Biochemist: The target is a Lactobacillus acyl carrier protein, with this sequence: MKDKLIEILKENLEIDDDTLRTINSKTILFGPLTETGFDSIDAMAYIAGLRREFNIPNDQNITLDNIISIEATTNWLKEKKYAI

The starting binder is a nanobody: QVQLVESGGGSVQAGGSLRLSCAASGRTFSIYAMAWFRQAPGKERENVAVIMWKSGKAYYAESVKGRFTISRDNAKNTVYLQMNSLKPEDTAVYYCAAKVRYYDSDGNSRFQYYWGQGTQVTVSS

Here is the predicted structure of the unmutated complex.
């Protein structure tokens, strides 16, 4: 799961290697004071990547809290049964 | 430094179309992404559309998906927002933004935003 979410981040966000090395499962991905520097425009791209990869319908609401980290995203996808 | 100049705003009837332009100048090679935001009276500014600068991939807020298209012309350092099937709810000041990457003294990647002055879009019923 982590590798798949990392690939979604790499495909949709233009993430550099140094930033990528700082990301673990608990890293806070989005917000004004994050080490990543990602914010709402990056979250929009990540959500679009998630919808495509996991076939999430457009009427399924996805909040920032659902996807704030790789761990949060993994748990949410499993809770909603988009992933095993 | 990046300067952004917006144009193309105006008044249109519901169901109509407008095309906004945003010309970027200055140190444009460091642009990470260009985006359109909008702010209606009494509401918070919201992200409408984003184009990632290197890949050219475009992303949209759900409220405009299928109606708005963000695109770019790299030769002119210009980003466009084609707005079709306009609704009164689309009435707002539209802002062009550039998210620019730089590296601090420790080599860490950082971002800075540059904003245009905004252009009014008014959609009447």

What is the site like?

Structural biologist: It spans helices and loops, with acidic target residues such as Glu14, Asp16, Asp39 and Asp42 alongside hydrophobic Ile41 and Met44. Numbering is sequential along each chain, not by an antibody scheme. All structures and outcomes here are computed, not measured.

Biochemist: What do the nanobody mutations Y32K and S109T do?

Structural biologist: In CDR1, Tyr32 rests against target Glu14 and hydrogen-bonds to Asp42; in CDR3, Ser109 bonds to target Asp16. The variant ranks far lower, with no reliable pose. Lysine may be a poor substitute for the ring.

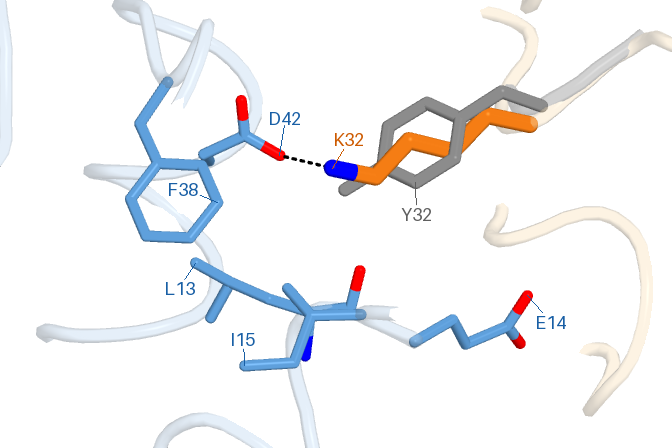
Y32K near target Glu14 and Asp42, with the old side chain gray, the new orange and target residues blue. The close-ups each come from a single predicted structure, whose polar contacts are dashed; the discussion ignores those that don't recur across predictions.

Biochemist: And W53H, Y59L and S109R?

Structural biologist: In CDR2, Trp53 grazes target Glu14, while Tyr59 hydrogen-bonds to target Asn12 and covers Met44, Ala45 and Ala48. Replacing them and Ser109 is predicted to diminish binding sharply. No clear pose emerges, perhaps because tyrosine's broad contact is lost.

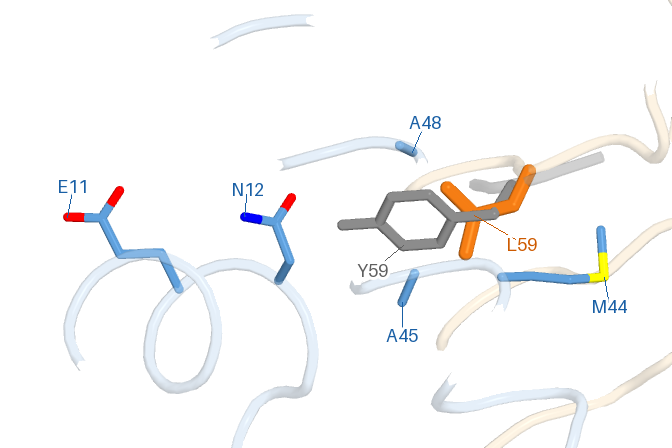
Y59L near target Asn12 and Met44.

Biochemist: What about A33Y and A35V in CDR1?

Structural biologist: Both alanines only brush target Ile41. The pair is expected to hurt. Both replacements pack against that isoleucine, and Tyr33 bonds to target Asp39 and Asp42, but binder Tyr32 and Lys54 lose hydrogen bonds. The added bulk may displace its neighbors.

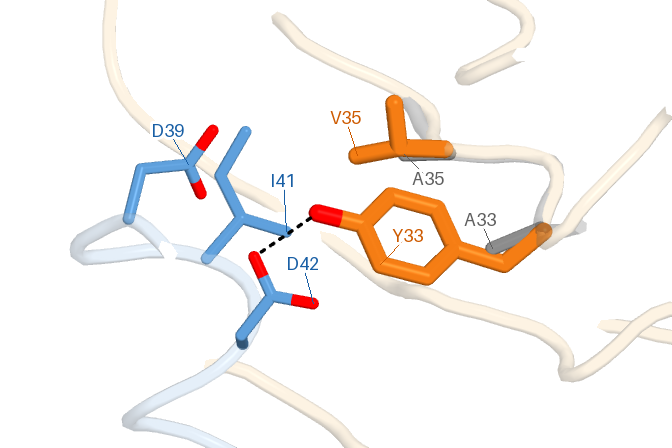
A33Y and A35V near target Asp39, Ile41 and Asp42.

Biochemist: K54H with Y113W?

Structural biologist: Lys54 in CDR2 holds target Glu14 through packing and a backbone hydrogen bond; Tyr113 in CDR3 lies against target Asp39 and bonds to it. This ranks much lower and cannot be placed confidently. Tryptophan may be unable to reproduce tyrosine's hydrogen bond.

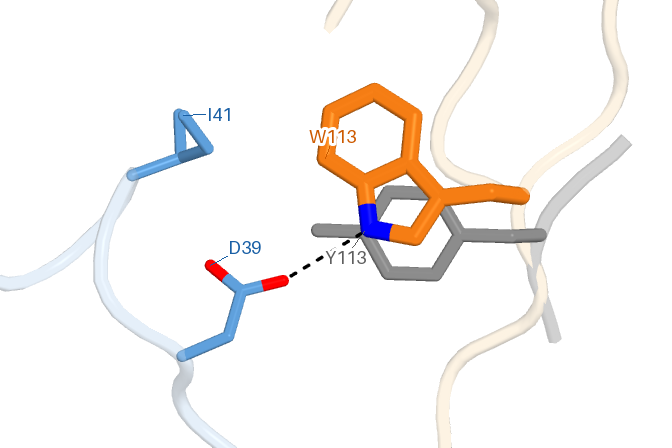
Y113W near target Asp39 and Ile41.

Biochemist: How do V50S and Y113D fare?

Structural biologist: Val50 in CDR2 contacts target Ile41, and Tyr113 meets target Asp39. The mutations are predicted to destabilize the complex greatly, leaving its geometry uncertain. Plausibly, serine gives up hydrophobic contact while aspartate repels the acid.

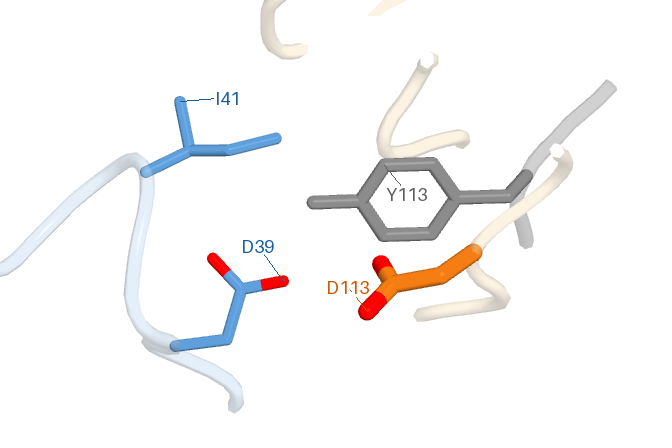
Y113D near target Asp39 and Ile41.

Biochemist: A35G and Y59N?

Structural biologist: Ala35 skims target Ile41, and Tyr59 spans target Asn12 and the Met44 helix. The variant ranks far lower, without a dependable pose. Asparagine is probably too short to bridge them.

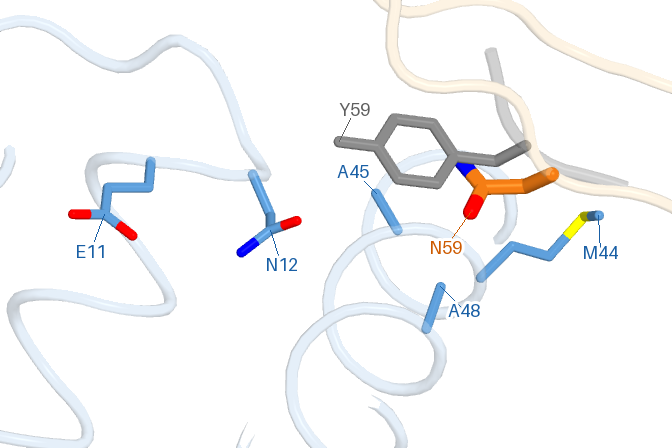
Y59N near target Asn12, Met44 and Ala48.

Biochemist: What happens with Y32F and S55P?

Structural biologist: Tyr32 bonds to target Asp42, and the backbone of CDR2's Ser55 to target Glu14. This is expected to hurt badly, and the pose is unresolved. Phenylalanine lacks the hydroxyl and proline the amide hydrogen, so either could be responsible.

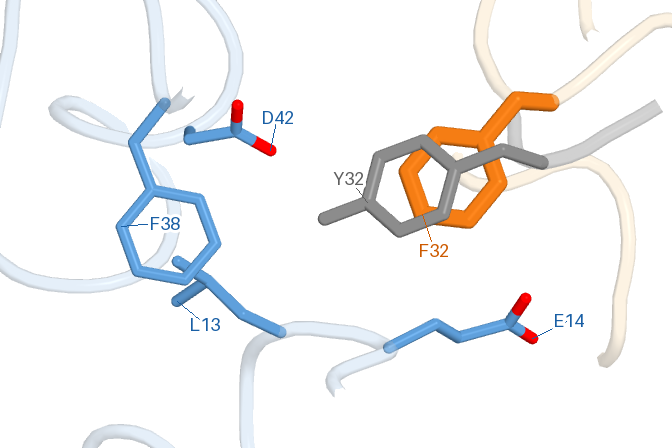
Y32F near target Glu14 and Asp42.

Biochemist: W53N, K54R and Y103K?

Structural biologist: Trp53 grazes target Glu14, Lys54 holds it, and CDR3's Tyr103 hardly reaches target Asp16. Together they are predicted to boost binding, making this the best design so far. Lys103 gains a salt bridge to target Asp18 while the other two positions keep their contacts. That bridge may explain the gain, though no mutation is isolated.

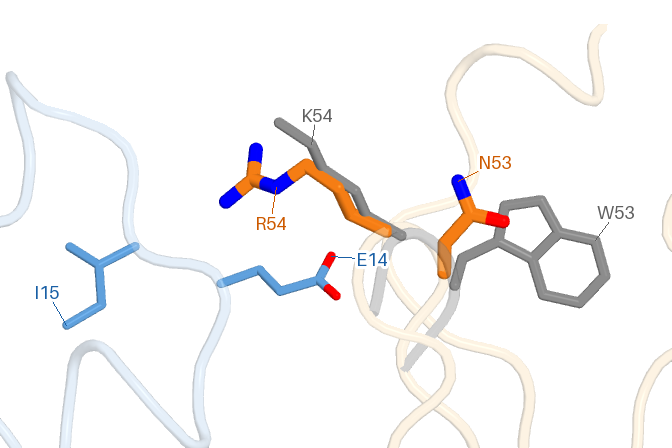
K54R and W53N near target Glu14 and Ile15.

Biochemist: From there, R54K, K103R and F111Y?

Structural biologist: Arg54 holds target Glu14, Lys103 pairs with target Asp18, and CDR3's Phe111 lies on target Gly37. The variant ranks lower. Arg103 and Tyr111 preserve those contacts, but Lys54 keeps only its backbone bond, so lost packing may be the cost.

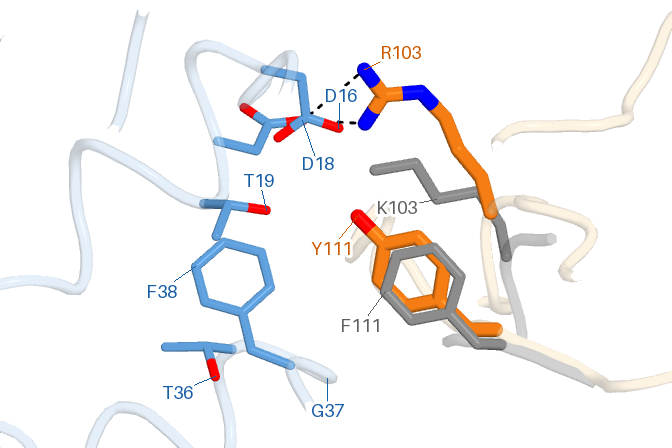
F111Y and K103R near target Gly37 and Asp18.

Biochemist: What about N108R and S109T in CDR3?

Structural biologist: Asn108 has no lasting contact, and Ser109 bonds to target Asp16. The pair is predicted to stabilize the complex and is carried forward. Thr109 keeps the bond and adds packing, Arg108 just reaches target Glu35, and binder Lys103 takes over Arg101's salt bridge to target Asp16. Packing and positive charge may both contribute, and Y32K now looks the likelier cause of the earlier drop.

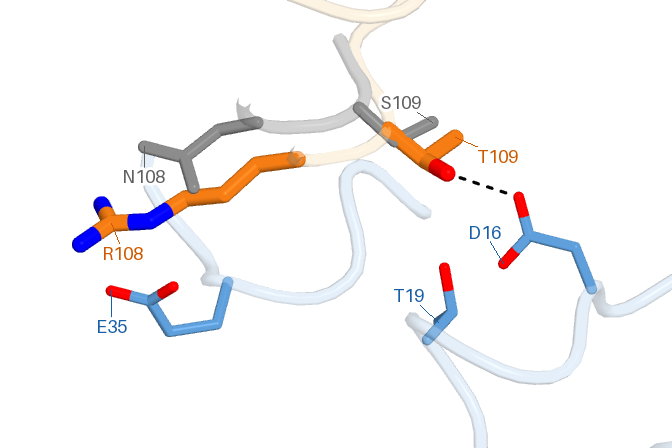
S109T and N108R near target Asp16 and Glu35.

Biochemist: Y32F together with Y59N?

Structural biologist: These tyrosines hydrogen-bond to target Asp42 and Asn12, respectively. Replacing both is predicted to diminish binding severely, with no trustworthy pose. Their hydroxyls may matter, although neither residue changes alone.

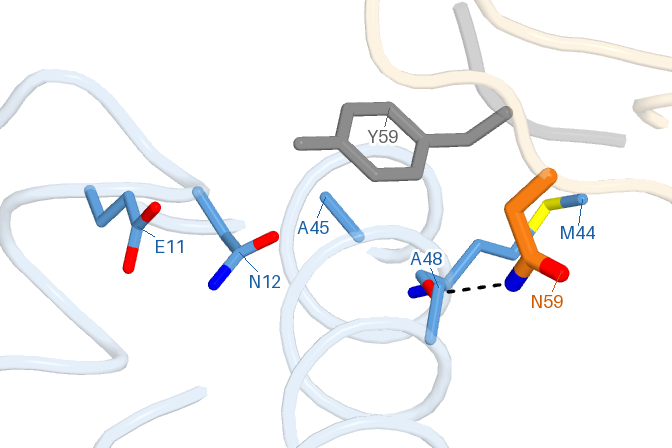
Y59N near target Asn12, Met44 and Ala45.

Biochemist: And S55R with Y59E?

Structural biologist: Ser55 bonds to target Glu14, and Tyr59 to target Asn12. The variant ranks far lower. The nanobody shifts: Glu59 pairs with target Arg51, while Arg55 bonds to target Glu11 and Asn12 but approaches the like-charged Arg52. Several contacts with target Glu14 disappear, which probably outweighs the new ones.

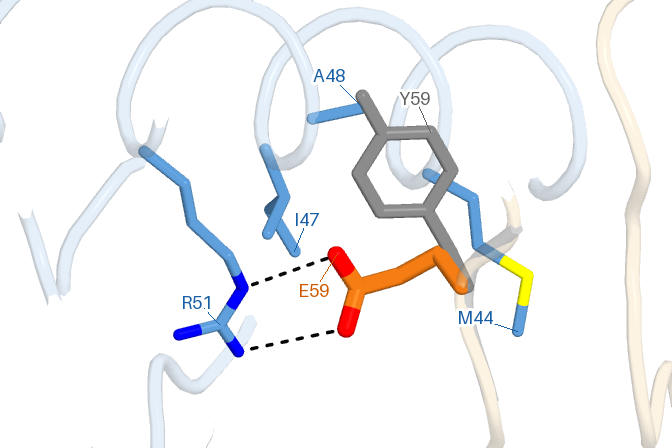
Y59E near target Met44, Ile47 and Arg51, with the old binder laid onto the new pose.

Biochemist: F29D, K103R and F111Y?

Structural biologist: Phe29 in CDR1 makes no consistent contact, Lys103 bridges target Asp16 and Asp18, and Phe111 meets target Gly37. This ranks about the same and is not kept. Contacts are unchanged, and tolerance of K103R and F111Y here suggests R54K caused the earlier setback.

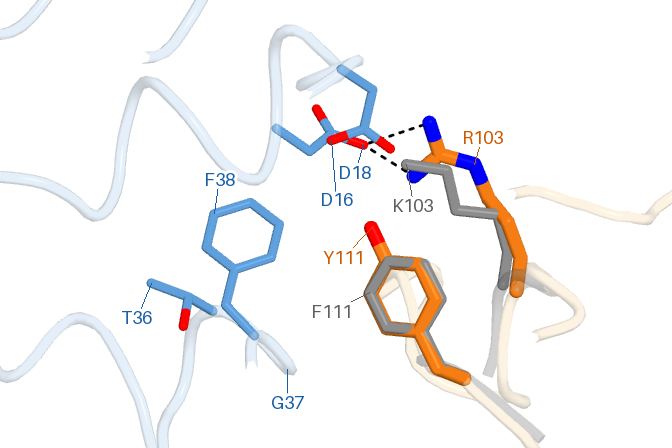
K103R and F111Y near target Asp16, Asp18 and Gly37.

Biochemist: How about K57P, R101T and R110H?

Structural biologist: Lys57 in CDR2 and Arg101 in CDR3 bond to the target backbone at Glu11 and Glu14, respectively; Arg110 brushes target Glu35. The set is expected to hurt greatly. No convincing pose remains, possibly because hydrogen bonds and positive charge go together.

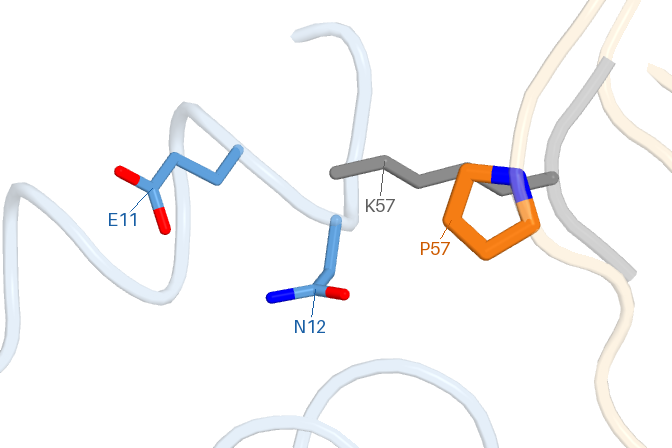
K57P near target Glu11 and Asn12, with the variant laid onto the earlier pose.

Biochemist: N53R and G107K?

Structural biologist: Asn53 grazes target Glu14, and CDR3's Gly107 grazes target Asp18. Predicted binding is essentially unchanged, so the best design so far stands. Both new side chains stay marginal, suggesting that charge without a close partner adds little.

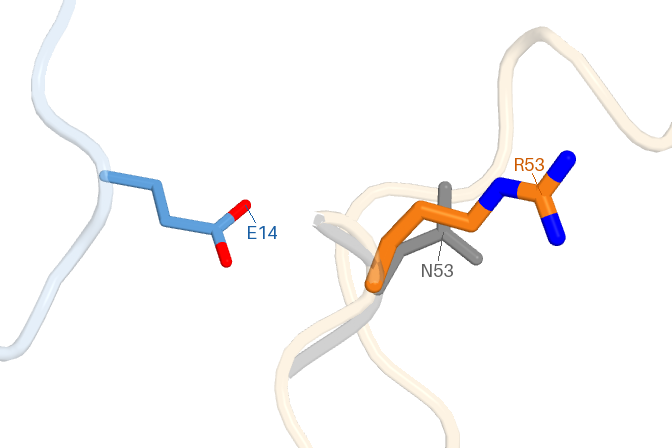
N53R near target Glu14.

Biochemist: What of R54E, K99R and Y113S?

Structural biologist: Lys99 in CDR3 forms salt bridges with target Asp39 and Asp42, bonds to the Gly37 backbone and leans on Ile41. Binder Arg54 and Tyr113 engage target Glu14 and Asp39. The mutations are predicted to destabilize the complex heavily, and no pose is secure. Charge repulsion, arginine's bulk or the missing ring could each contribute.

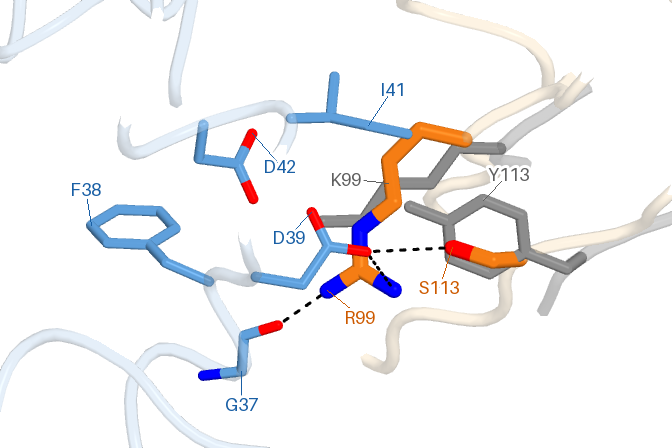
K99R and Y113S near target Asp39, Ile41 and Asp42.

Biochemist: F111Y and Y113N?

Structural biologist: Phe111 covers target Gly37, and Tyr113 bonds to target Asp39. The variant ranks much lower, with uncertain placement. Since F111Y is tolerated elsewhere, losing Tyr113 is the likelier cause.

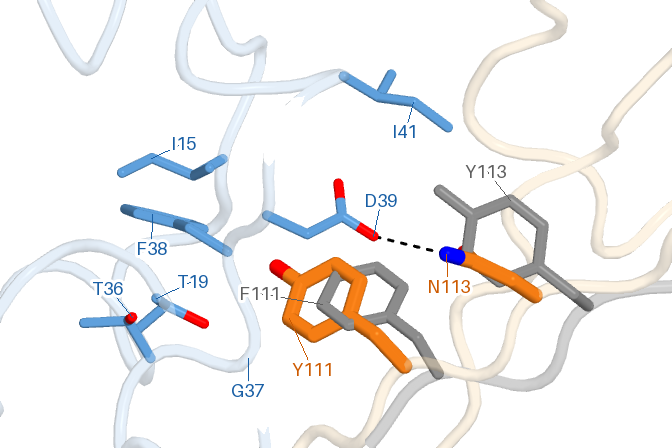
F111Y and Y113N near target Gly37 and Asp39.

Biochemist: And M34I with N53W?

Structural biologist: Met34 in CDR1 has no persistent target contact, and Asn53 skims target Glu14. The pair is expected to help and is kept. Neither position gains contacts, though binder Arg108 now bonds to the backbone of target Glu35. The local contacts do not explain the improvement.

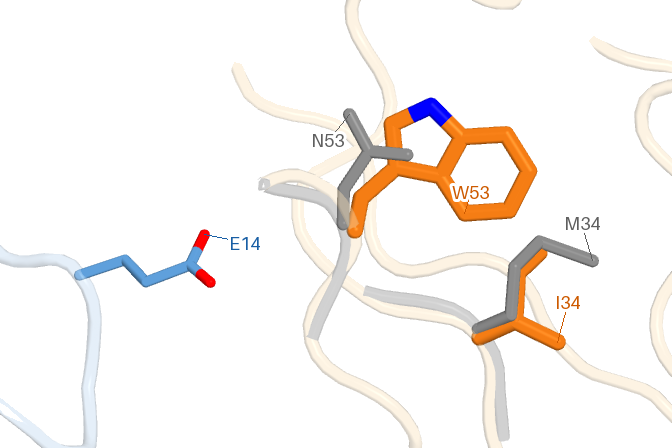
N53W and M34I, with target Glu14.

Biochemist: Which design is best overall?

Structural biologist: That one, which ranks far higher than the start and has a confidently predicted interface. It carries M34I, K54R, Y103K, N108R and S109T, with Trp53 restored: QVQLVESGGGSVQAGGSLRLSCAASGRTFSIYAIAWFRQAPGKERENVAVIMWRSGKAYYAESVKGRFTISRDNAKNTVYLQMNSLKPEDTAVYYCAAKVRYKDSDGRTRFQYYWGQGTQVTVSS

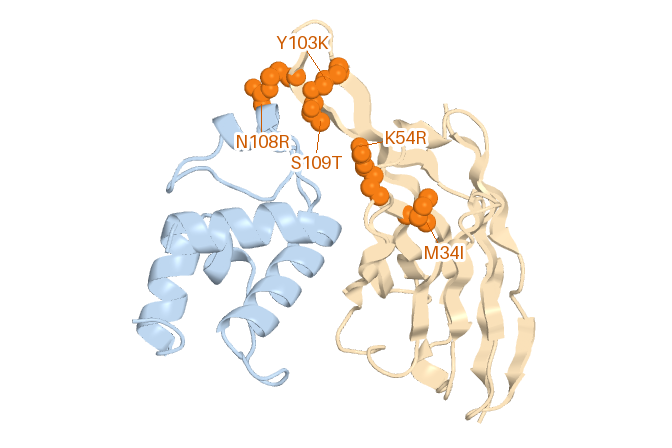
The final complex, target pale blue and binder pale orange, with side chains that differ from the start as orange spheres.

Biochemist: So what does this target want from a binder?

Structural biologist: The predictions favor hydrophobic cover for target Ile41, supplied by framework Phe37 and by Val50, and tyrosines at binder positions 32, 59 and 113 that combine packing with hydrogen bonds. They favor positive side chains with definite partners: Lys99 for target Asp39 and Asp42, lysine or arginine at 103 for target Asp16 and Asp18, and Arg108 for target Glu35. They also favor keeping the backbone bonds from Arg54 and Ser55 to target Glu14, and a hydroxyl at 109 for target Asp16.

Because the mutations come in groups, individual roles remain inferences. Still, the predictions argue against replacing those tyrosines, crowding binder positions 33 and 35, putting proline into CDR2's contact stretch, or facing the target's acids with more acid.